Q: The target is a helix-turn-helix protein from Sphingomonadaceae, with this sequence: MDDVKVQVLPDGRVARADAAKFLGYQPKTLAEWHRLGKGPQSRMVGGRRFYHIDDLRTFAQGAAA

The starting binder is a nanobody, numbered sequentially along its chain: QVQLQESGGGLVQTGGSLRLSCKASGRNIRIILMAWSRQAPGKQREFVASIFSVGDIAYYSGSVKGRFTVSRDNAKETVYLQMNDLKPEDSAVYYCAALARPPGEPDGPPERYWGRGTQVTVSS

The two are predicted to dock like this:
Amino acid sequence: MDDVKVQVLPDGRVARADAAKFLGYQPKTLAEWHRLGKGPQSRMVGGRRFYHIDDLRTFAQGAAA
Amino acid sequence: QVQLQESGGGLVQTGGSLRLSCKASGRNIRIILMAWSRQAPGKQREFVASIFSVGDIAYYSGSVKGRFTVSRDNAKETVYLQMNDLKPEDSAVYYCAALARPPGEPDGPPERYWGRGTQVTVSS
Repeated sequence: MDDVKVQVLPDGRVARADAAKFLGYQPKTLAEWHRLGKGPQSRMVGGRRFYHIDDLRTFAQGAAA
Repeated sequence: QVQLQESGGGLVQTGGSLRLSCKASGRNIRIILMAWSRQAPGKQREFVASIFSVGDIAYYSGSVKGRFTVSRDNAKETVYLQMNDLKPEDSAVYYCAALARPPGEPDGPPERYWGRGTQVTVSS
């Protein structure tokens, strides 16, 4: 039944490509949102941008306001 | 646009179970997350449970954790709420919500859509 596989690391981190799949956007949209100071919260780890699954939920649930 | 239709509410005795359903419909819907909220008379609407459309990541309020289970069937565009061990304080109108990307706006923020609600009444 799942059409899309995404990887969530054991600590809840999600790479940008998988975060985009969760939200139904393209990775470039998330990158642009980050450059504009909006979108879900994220952090750099080892030179790569990660999102936490809880922050994706907060963004989705809060964006309707 | 997205339309949501809840079903499965009713009257049940304390300790009983009910299963709610919420079907989403519309053209070009990109649902990100579906959620259940509830509102008892004289109270504010409160979060119950949510589930992403991708993956099996679900969230629950503390008051229902361990008793309620949210699930989805993407082929039917339907989310379910299995409610076990029901208590009188669970009595409320239960609302389905969907967070969806608007059609034709690939970079637009998600929008929230609400259903009309279904009544759950738990008698002692």

A: Every structure and binding outcome here is computed, not measured.

Q: The first round is I32F+V54F+P110V. Which is predicted to bind more tightly, this variant or the starting design?

A: The starting design. Its Ile32 in CDR1 touches target Leu23, Val54 in CDR2 meets target Val4, Val6 and Phe22, and Pro110 in CDR3 lies against target Tyr25, Phe59 and Ala63. The variant cannot be placed reliably, so no single change can be blamed.

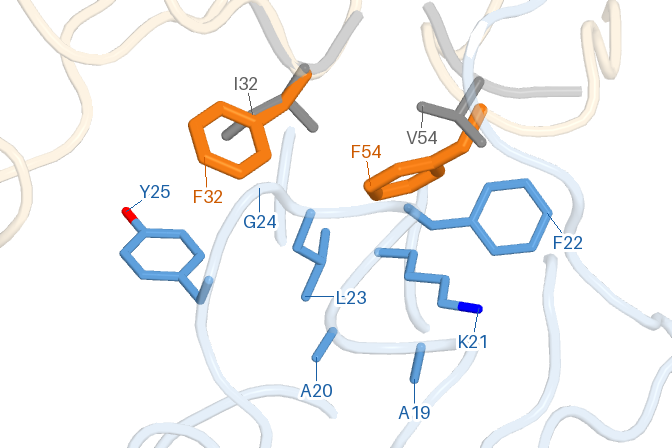
V54F and I32F near target Phe22 and Leu23, overlaid on the earlier pose, with old side chains gray, new ones orange and target residues blue. These views use one predicted model apiece and draw its polar contacts as dashes; the discussion ignores those that don't recur across predictions.

Q: Will the target be bound less tightly after L33D+S50G?

A: Yes, less tightly in the prediction, with no dependable pose. Binder Leu33 rests against target Gln61, while Ser50 in CDR2 only grazes Arg57 and Gln61. Putting a charge where a hydrophobic side chain meets the target may be costly, though the glycine could also matter.

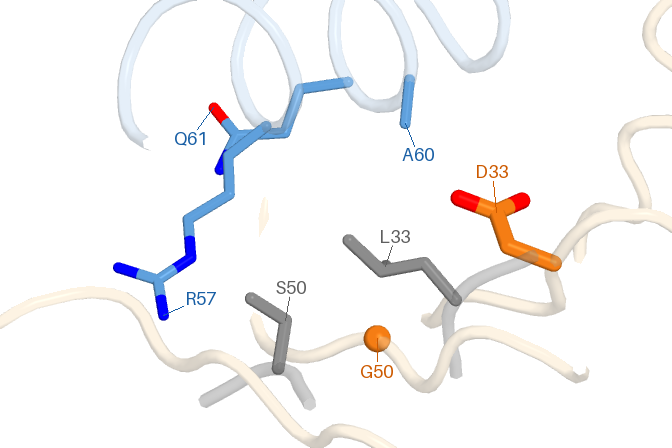
L33D and S50G beside target Arg57, Ala60 and Gln61.

Q: Would the binder bind better or worse after R112Y?

A: Worse, the prediction suggests. Arg112 in CDR3 hydrogen-bonds to the backbone of target Gln61 and touches Ala64. The tyrosine variant has no clear pose; perhaps a rigid ring fits poorly against this helix.

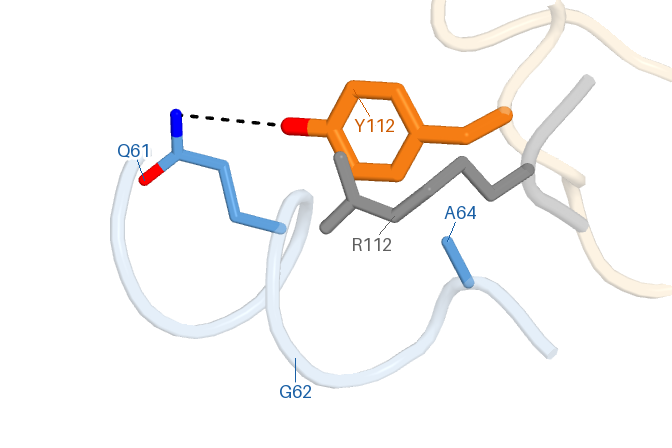
R112Y near target Gln61 and Ala64.

Q: Does I57T+D107S impair binding?

A: Yes, predicted binding is impaired, and the pose is uncertain. Ile57 in CDR2 covers target Phe22 and Ile53, and Asp107 in CDR3 hydrogen-bonds to target Thr29. Threonine offers less hydrophobic surface and serine has less reach, so either could be responsible.

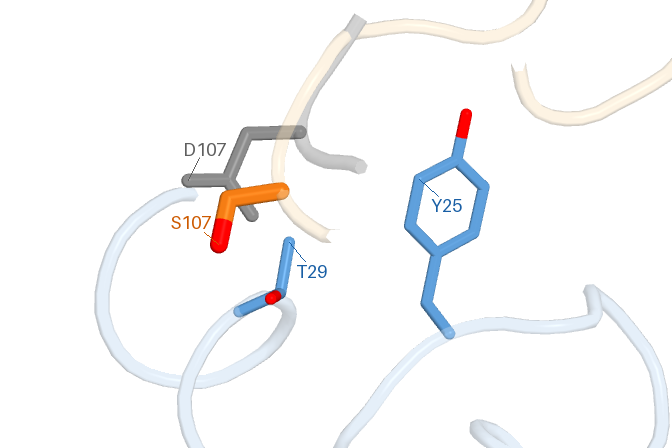
D107S near target Tyr25 and Thr29.

Q: Compare R112A with the starting design: which binds more tightly?

A: The R112A variant is predicted to, and it becomes the working design. Alanine gives up the hydrogen bond to the target's Gln61 backbone but nestles against Ala63 and Ala64. Binder Ser50 gains a hydrogen bond to Gln61, Leu99 reaches Ala63, and framework Trp114 meets Ala64. Given the tyrosine result, a small side chain here probably lets the helix settle closer.

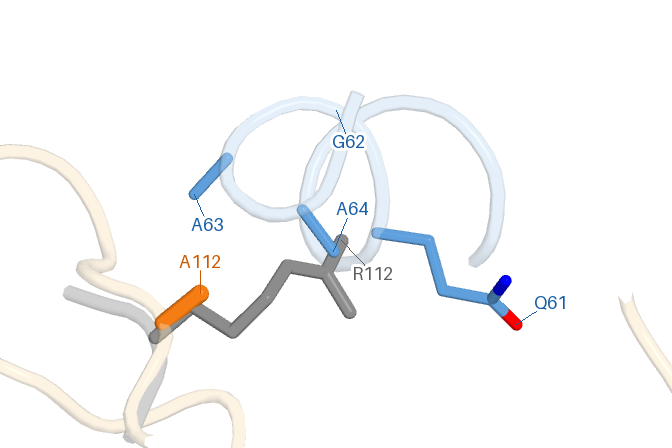
R112A beside target Gln61, Ala63 and Ala64.

Q: Does I32F+E105D loosen the hold on the target?

A: Yes, predicted binding is far weaker, with no trustworthy pose. Binder Ile32 contacts target Leu23, whereas Glu105 in CDR3 has no lasting contact. That casts suspicion on position 32, though this pair cannot settle it.

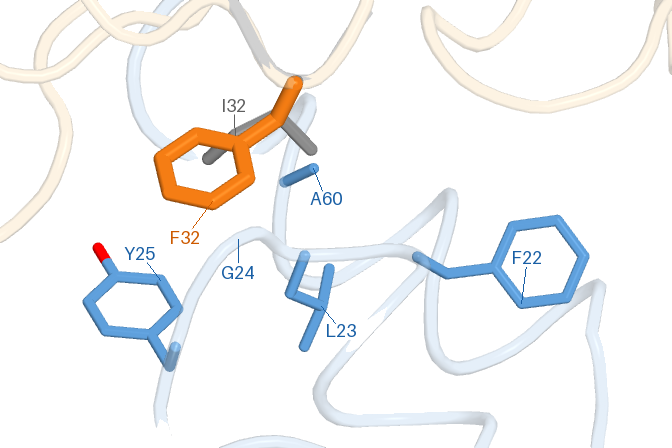
I32F overlaid on the earlier pose, near target Leu23 and Ala60.

Q: Is binding better or worse with I32T+L99K?

A: Much worse, by the prediction, and the pose is unresolved. Both changes make hydrophobic contact sites polar: binder Ile32 by target Leu23, and Leu99 in CDR3 along target Ala60, Gln61, Ala63 and Ala64. That alanine-rich surface offers little to compensate a buried lysine.

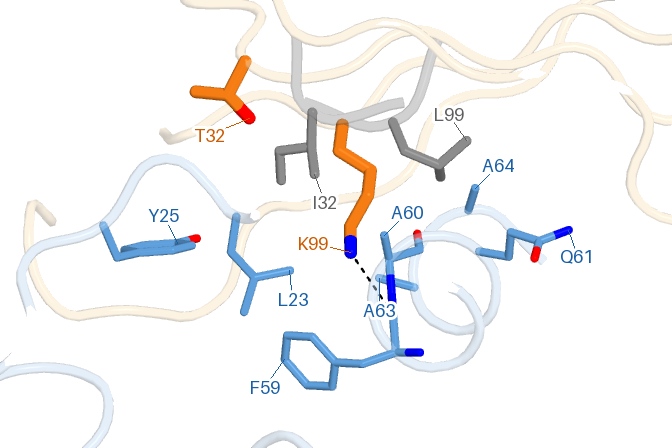
L99K and I32T near target Leu23, Ala60, Ala63 and Ala64.

Q: Does L33R+Y59G+L99R+R101P harm binding?

A: Yes, severely in the model, which finds no convincing pose. Two binder leucines facing the helix around target Gln61 become charged. Glycine removes the Tyr59 side chain in CDR2, which hydrogen-bonds to target Asp54 and the Ile53 backbone. Proline replaces Arg101 in CDR3, which bonds to the target's Gly24 backbone. Any of these could hurt.

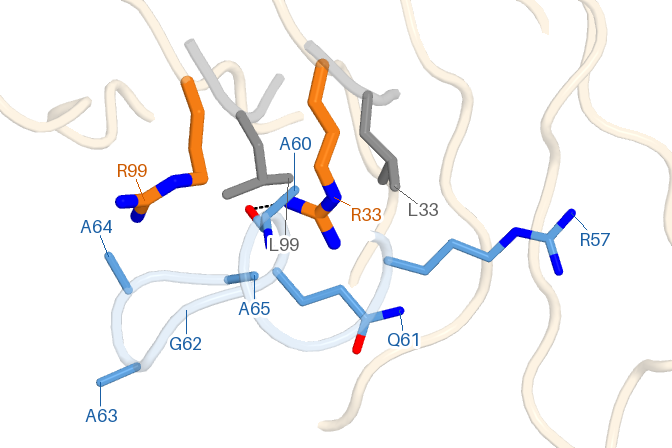
L99R and L33R near target Ala60, Gln61 and Ala64.

Q: Which holds the target more tightly, S50M+I57Y+D107T or the working design?

A: The working design, by a wide predicted margin. Methionine cannot reproduce binder Ser50's hydrogen bond to target Gln61, tyrosine may crowd target Phe22 and Ile53, and threonine may miss Asp107's partner, target Thr29. Without a reliable pose, these remain guesses.

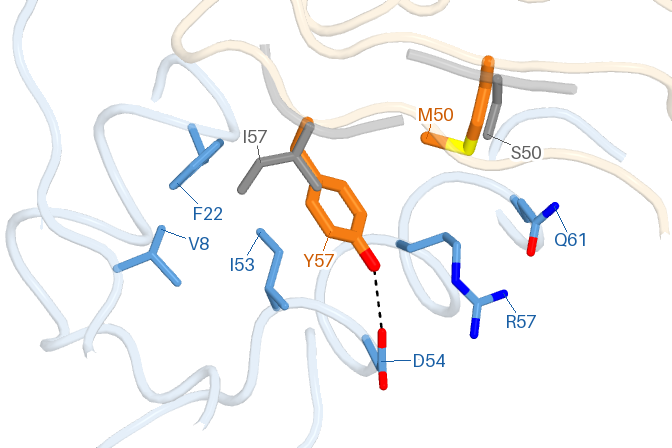
I57Y and S50M near target Phe22, Ile53 and Gln61.

Q: Will the target be bound less tightly after I32F alone?

A: Yes, far less tightly in the prediction, with no settled pose. In this working design, replacing the isoleucine beside target Leu23 is enough to do the damage. The ring may be hard to accommodate with the surrounding binder residues as they stand.

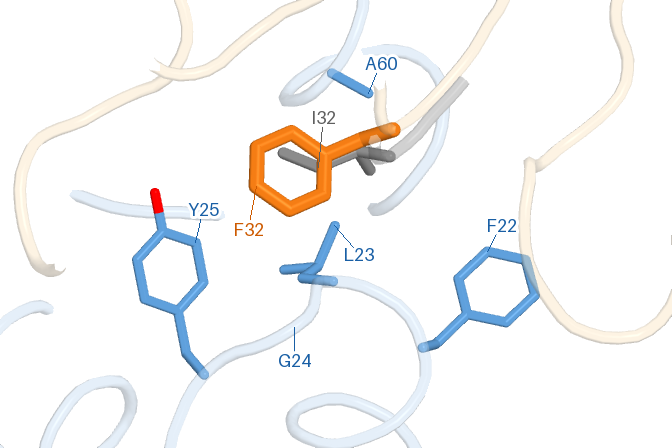
I32F near target Leu23, Tyr25 and Ala60.

Q: Would the binder fare better or worse after F52R+Y59K+G108Y?

A: Far worse, as modelled, and it has no clear placement. Phe52 in CDR2 sits among target Phe22, Ile53, Leu56 and Arg57, with binder Tyr59 also against Arg57. Two positive charges there could be repelled, and would sacrifice aromatic packing. The effect at Gly108 in CDR3, whose backbone bonds to target Tyr25, cannot be separated out.

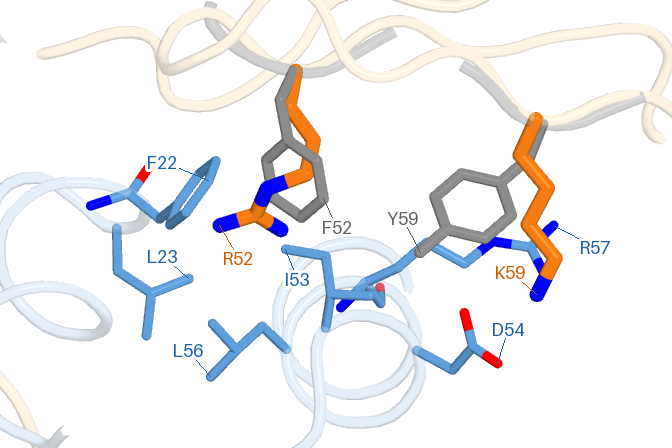
F52R and Y59K overlaid on the earlier pose, near target Phe22, Ile53, Asp54 and Arg57.

Q: Does L99I+G108L impair binding?

A: No, it improves predicted binding, and both changes join the working design. Binder Ile99 touches only target Ala60, less than leucine reached. Leu108 keeps the backbone hydrogen bond to target Tyr25, and Asp107 gains one to target Trp33. Replacing a flexible glycine may steady CDR3, but neither change can be credited alone.

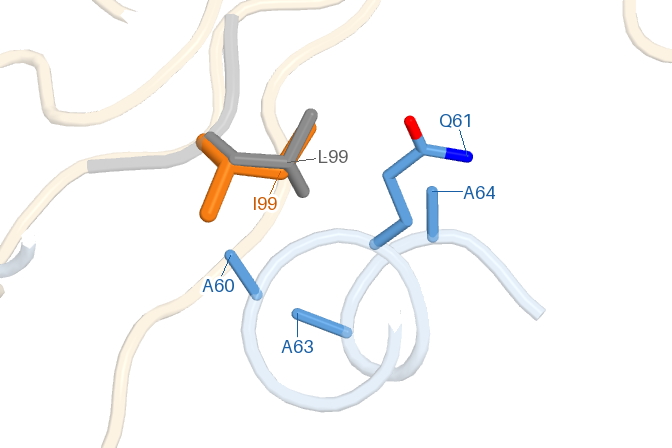
L99I beside target Ala60, Gln61, Ala63 and Ala64.

Q: Set F52G against the working design: which binds more tightly?

A: The working design is expected to. Glycine loses the ring's contacts with target Phe22, Ile53, Leu56 and Arg57, and merely brushes Met1. Binder Ile57 also loses Phe22 and Ile53, and Tyr59 no longer rests against Asp54. New contacts from binder Ile31 and Met34 to Met1, and Leu33 to Ala60, do not compensate. Phe52 appears to anchor its neighbors.

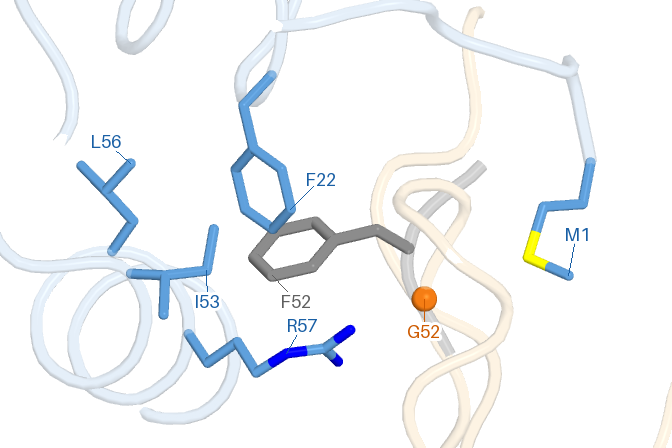
F52G with target Met1, Phe22, Ile53, Leu56 and Arg57.

Q: Is the target held less tightly after S53R+P109L?

A: No, about equally tightly in the prediction, so the working design stays. Binder position 53 in CDR2 has no consistent contact as serine or arginine. In CDR3, Pro109 only skims target Tyr25 and Trp33, while leucine lies against Trp33 and Phe59, with no evident benefit.

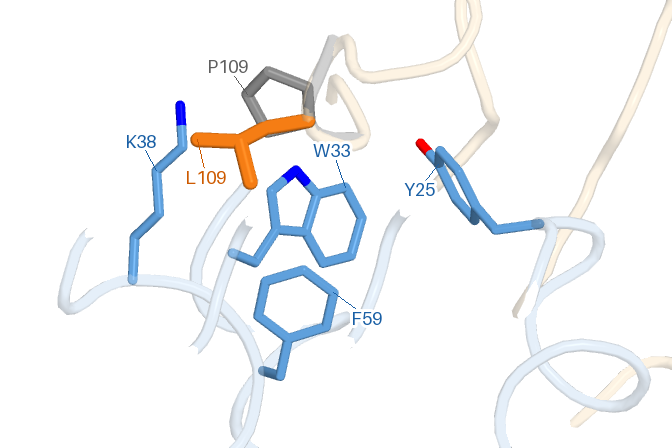
P109L near target Tyr25, Trp33 and Phe59.

Q: Better or worse after Y59R+R101D+L108W+A112T?

A: Predicted binding is much worse, with no credible pose. Arginine at binder 59 would face target Arg57, and aspartate cannot replace Arg101 as a donor to the target's Gly24 backbone. Positions 108 and 112 also grow bulkier, near target Tyr25 and Ala63 respectively. The cause could be shared.

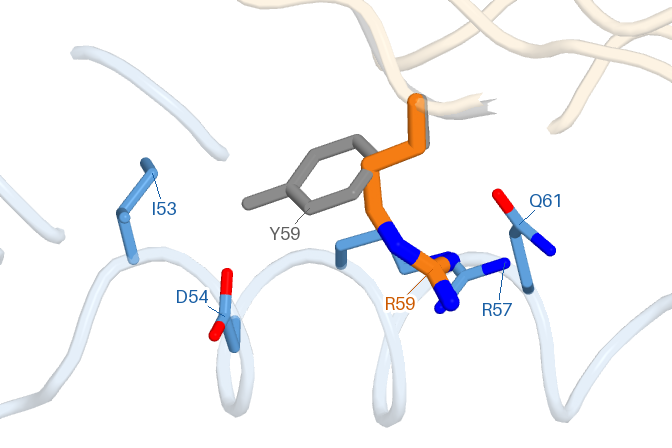
Y59R overlaid on the earlier pose, near target Ile53, Asp54 and Arg57.

Q: Does Y59I+R101A weaken binding?

A: Yes, the model has it weaker. Binder Ile59 touches target Ile53 and Arg57, and Ala101 still touches Tyr25, but the hydrogen bonds of both old side chains are gone. So is binder Ser50's bond to target Gln61. Binder Arg30 picks up the Gly24 backbone, apparently without making up for those losses.

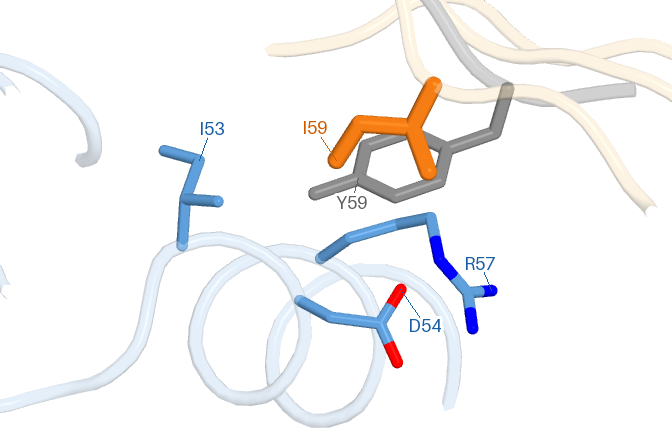
Y59I beside target Ile53, Asp54 and Arg57.

Q: Which binds more tightly, P109L alone or the working design?

A: Neither; they look equivalent in the prediction, and the change is not kept. Leucine again turns a glancing contact into packing against target Trp33 and Phe59. The gain may be offset by losing proline's rigidity.

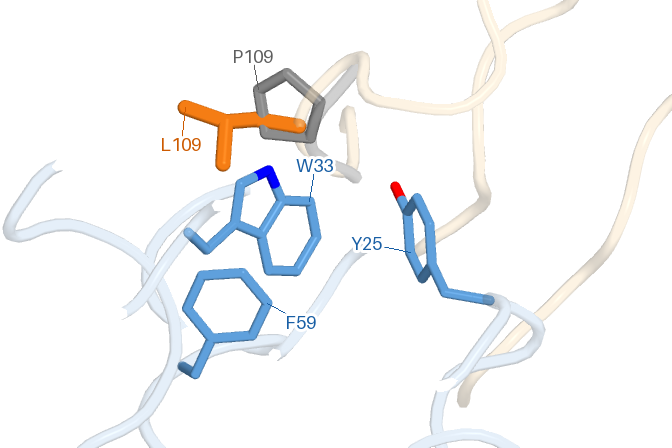
P109L beside target Tyr25, Trp33 and Phe59.

Q: Will the hold be looser after S53R+D56G+I57L+P109L?

A: No, it is predicted to be tighter, and all four changes carry forward. Binder Arg53 now forms a salt bridge with target Asp2, Leu57 keeps the contacts with Phe22 and Ile53, and Leu109 meets Trp33 and Phe59. Binder position 56 stays out of steady contact, and Tyr59 lets go of target Asp54. Since S53R+P109L was neutral, D56G or I57L seems necessary, perhaps by letting CDR2 bring the arginine into reach.

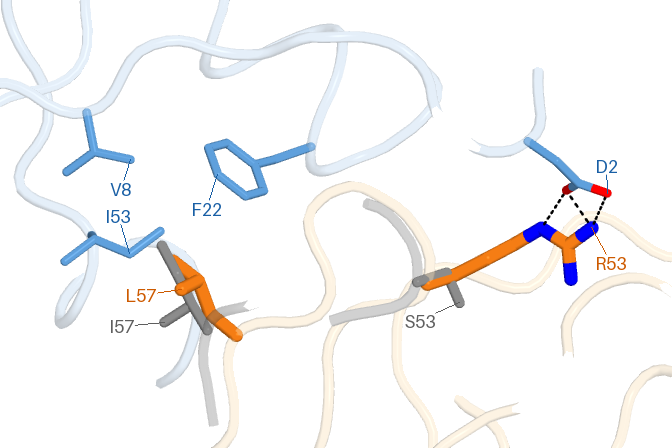
I57L and S53R near target Asp2, Phe22 and Ile53.

Q: Would binding be better or worse with I29S+I32F+P103Y?

A: Better, in the prediction, so this becomes the working design. Binder Phe32 touches target Ala60 as well as Leu23, while Leu33 loses target Gln61. Binder positions 29 and 103 make no steady contact before or after. I32F alone was very damaging earlier, so its effect seems to depend on these companions or on changes adopted since; the contacts do not reveal which.

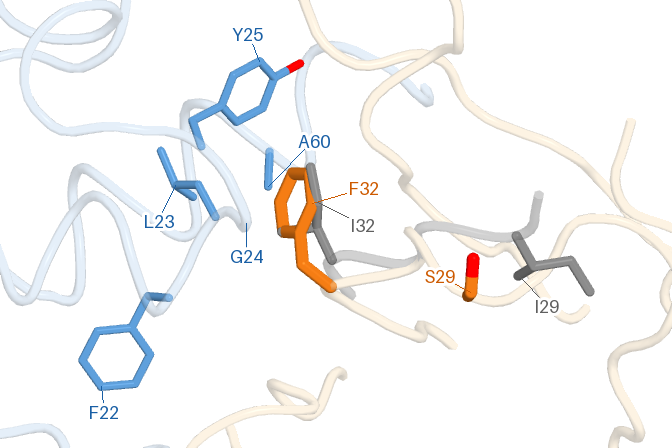
I32F and I29S, with target Leu23, Tyr25 and Ala60.

Q: Which design is best overall?

A: That one, with far better predicted binding than the start and a confidently modelled interface: QVQLQESGGGLVQTGGSLRLSCKASGRNSRIFLMAWSRQAPGKQREFVASIFRVGGLAYYSGSVKGRFTVSRDNAKETVYLQMNDLKPEDSAVYYCAAIARPYGEPDLLPEAYWGRGTQVTVSS

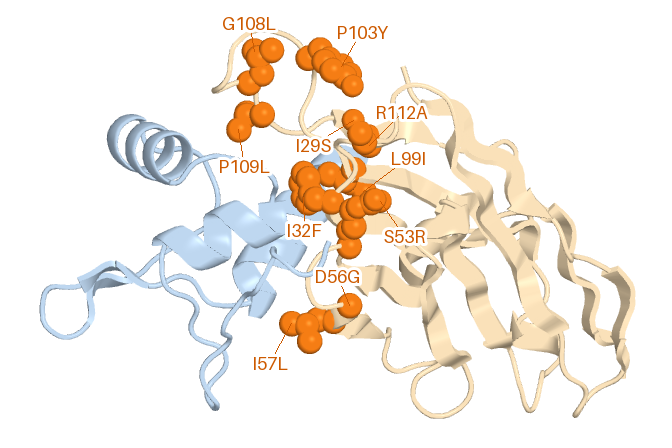
The final complex, with the target pale blue, the binder pale orange and side chains that differ from the start as orange spheres.

Q: What does this target want from a binder?

A: The predictions favor hydrophobic cover for the patch around target Phe22, Ile53 and Leu56. Binder Phe52 is the best-supported anchor, flanked by Val54 and an aliphatic residue at 57, with Tyr59 against target Arg57. Along the target's helix from Ala60 to Ala64, they favor nonpolar residues at binder 33 and 99, a small alanine at 112 beside Trp114, and Ser50 to hydrogen-bond with Gln61.

On the CDR3 side, the favored design keeps Arg101 bonded to the target's Gly24 backbone, Asp107 to Thr29 and Trp33, and the Leu108 backbone to Tyr25, with Pro110 against Tyr25 and Phe59. Leu109 adds contact but is neutral alone, and the Arg53 salt bridge is not among the final design's contacts.

The predictions argue against stripping the ring from 52 or putting tyrosine at 112. They also disfavor charges at 33, 52, 59 and 99, though those appear only in combinations. Position 32 seems to need a hydrophobic side chain, with phenylalanine favored only when the rest of the binder suits it.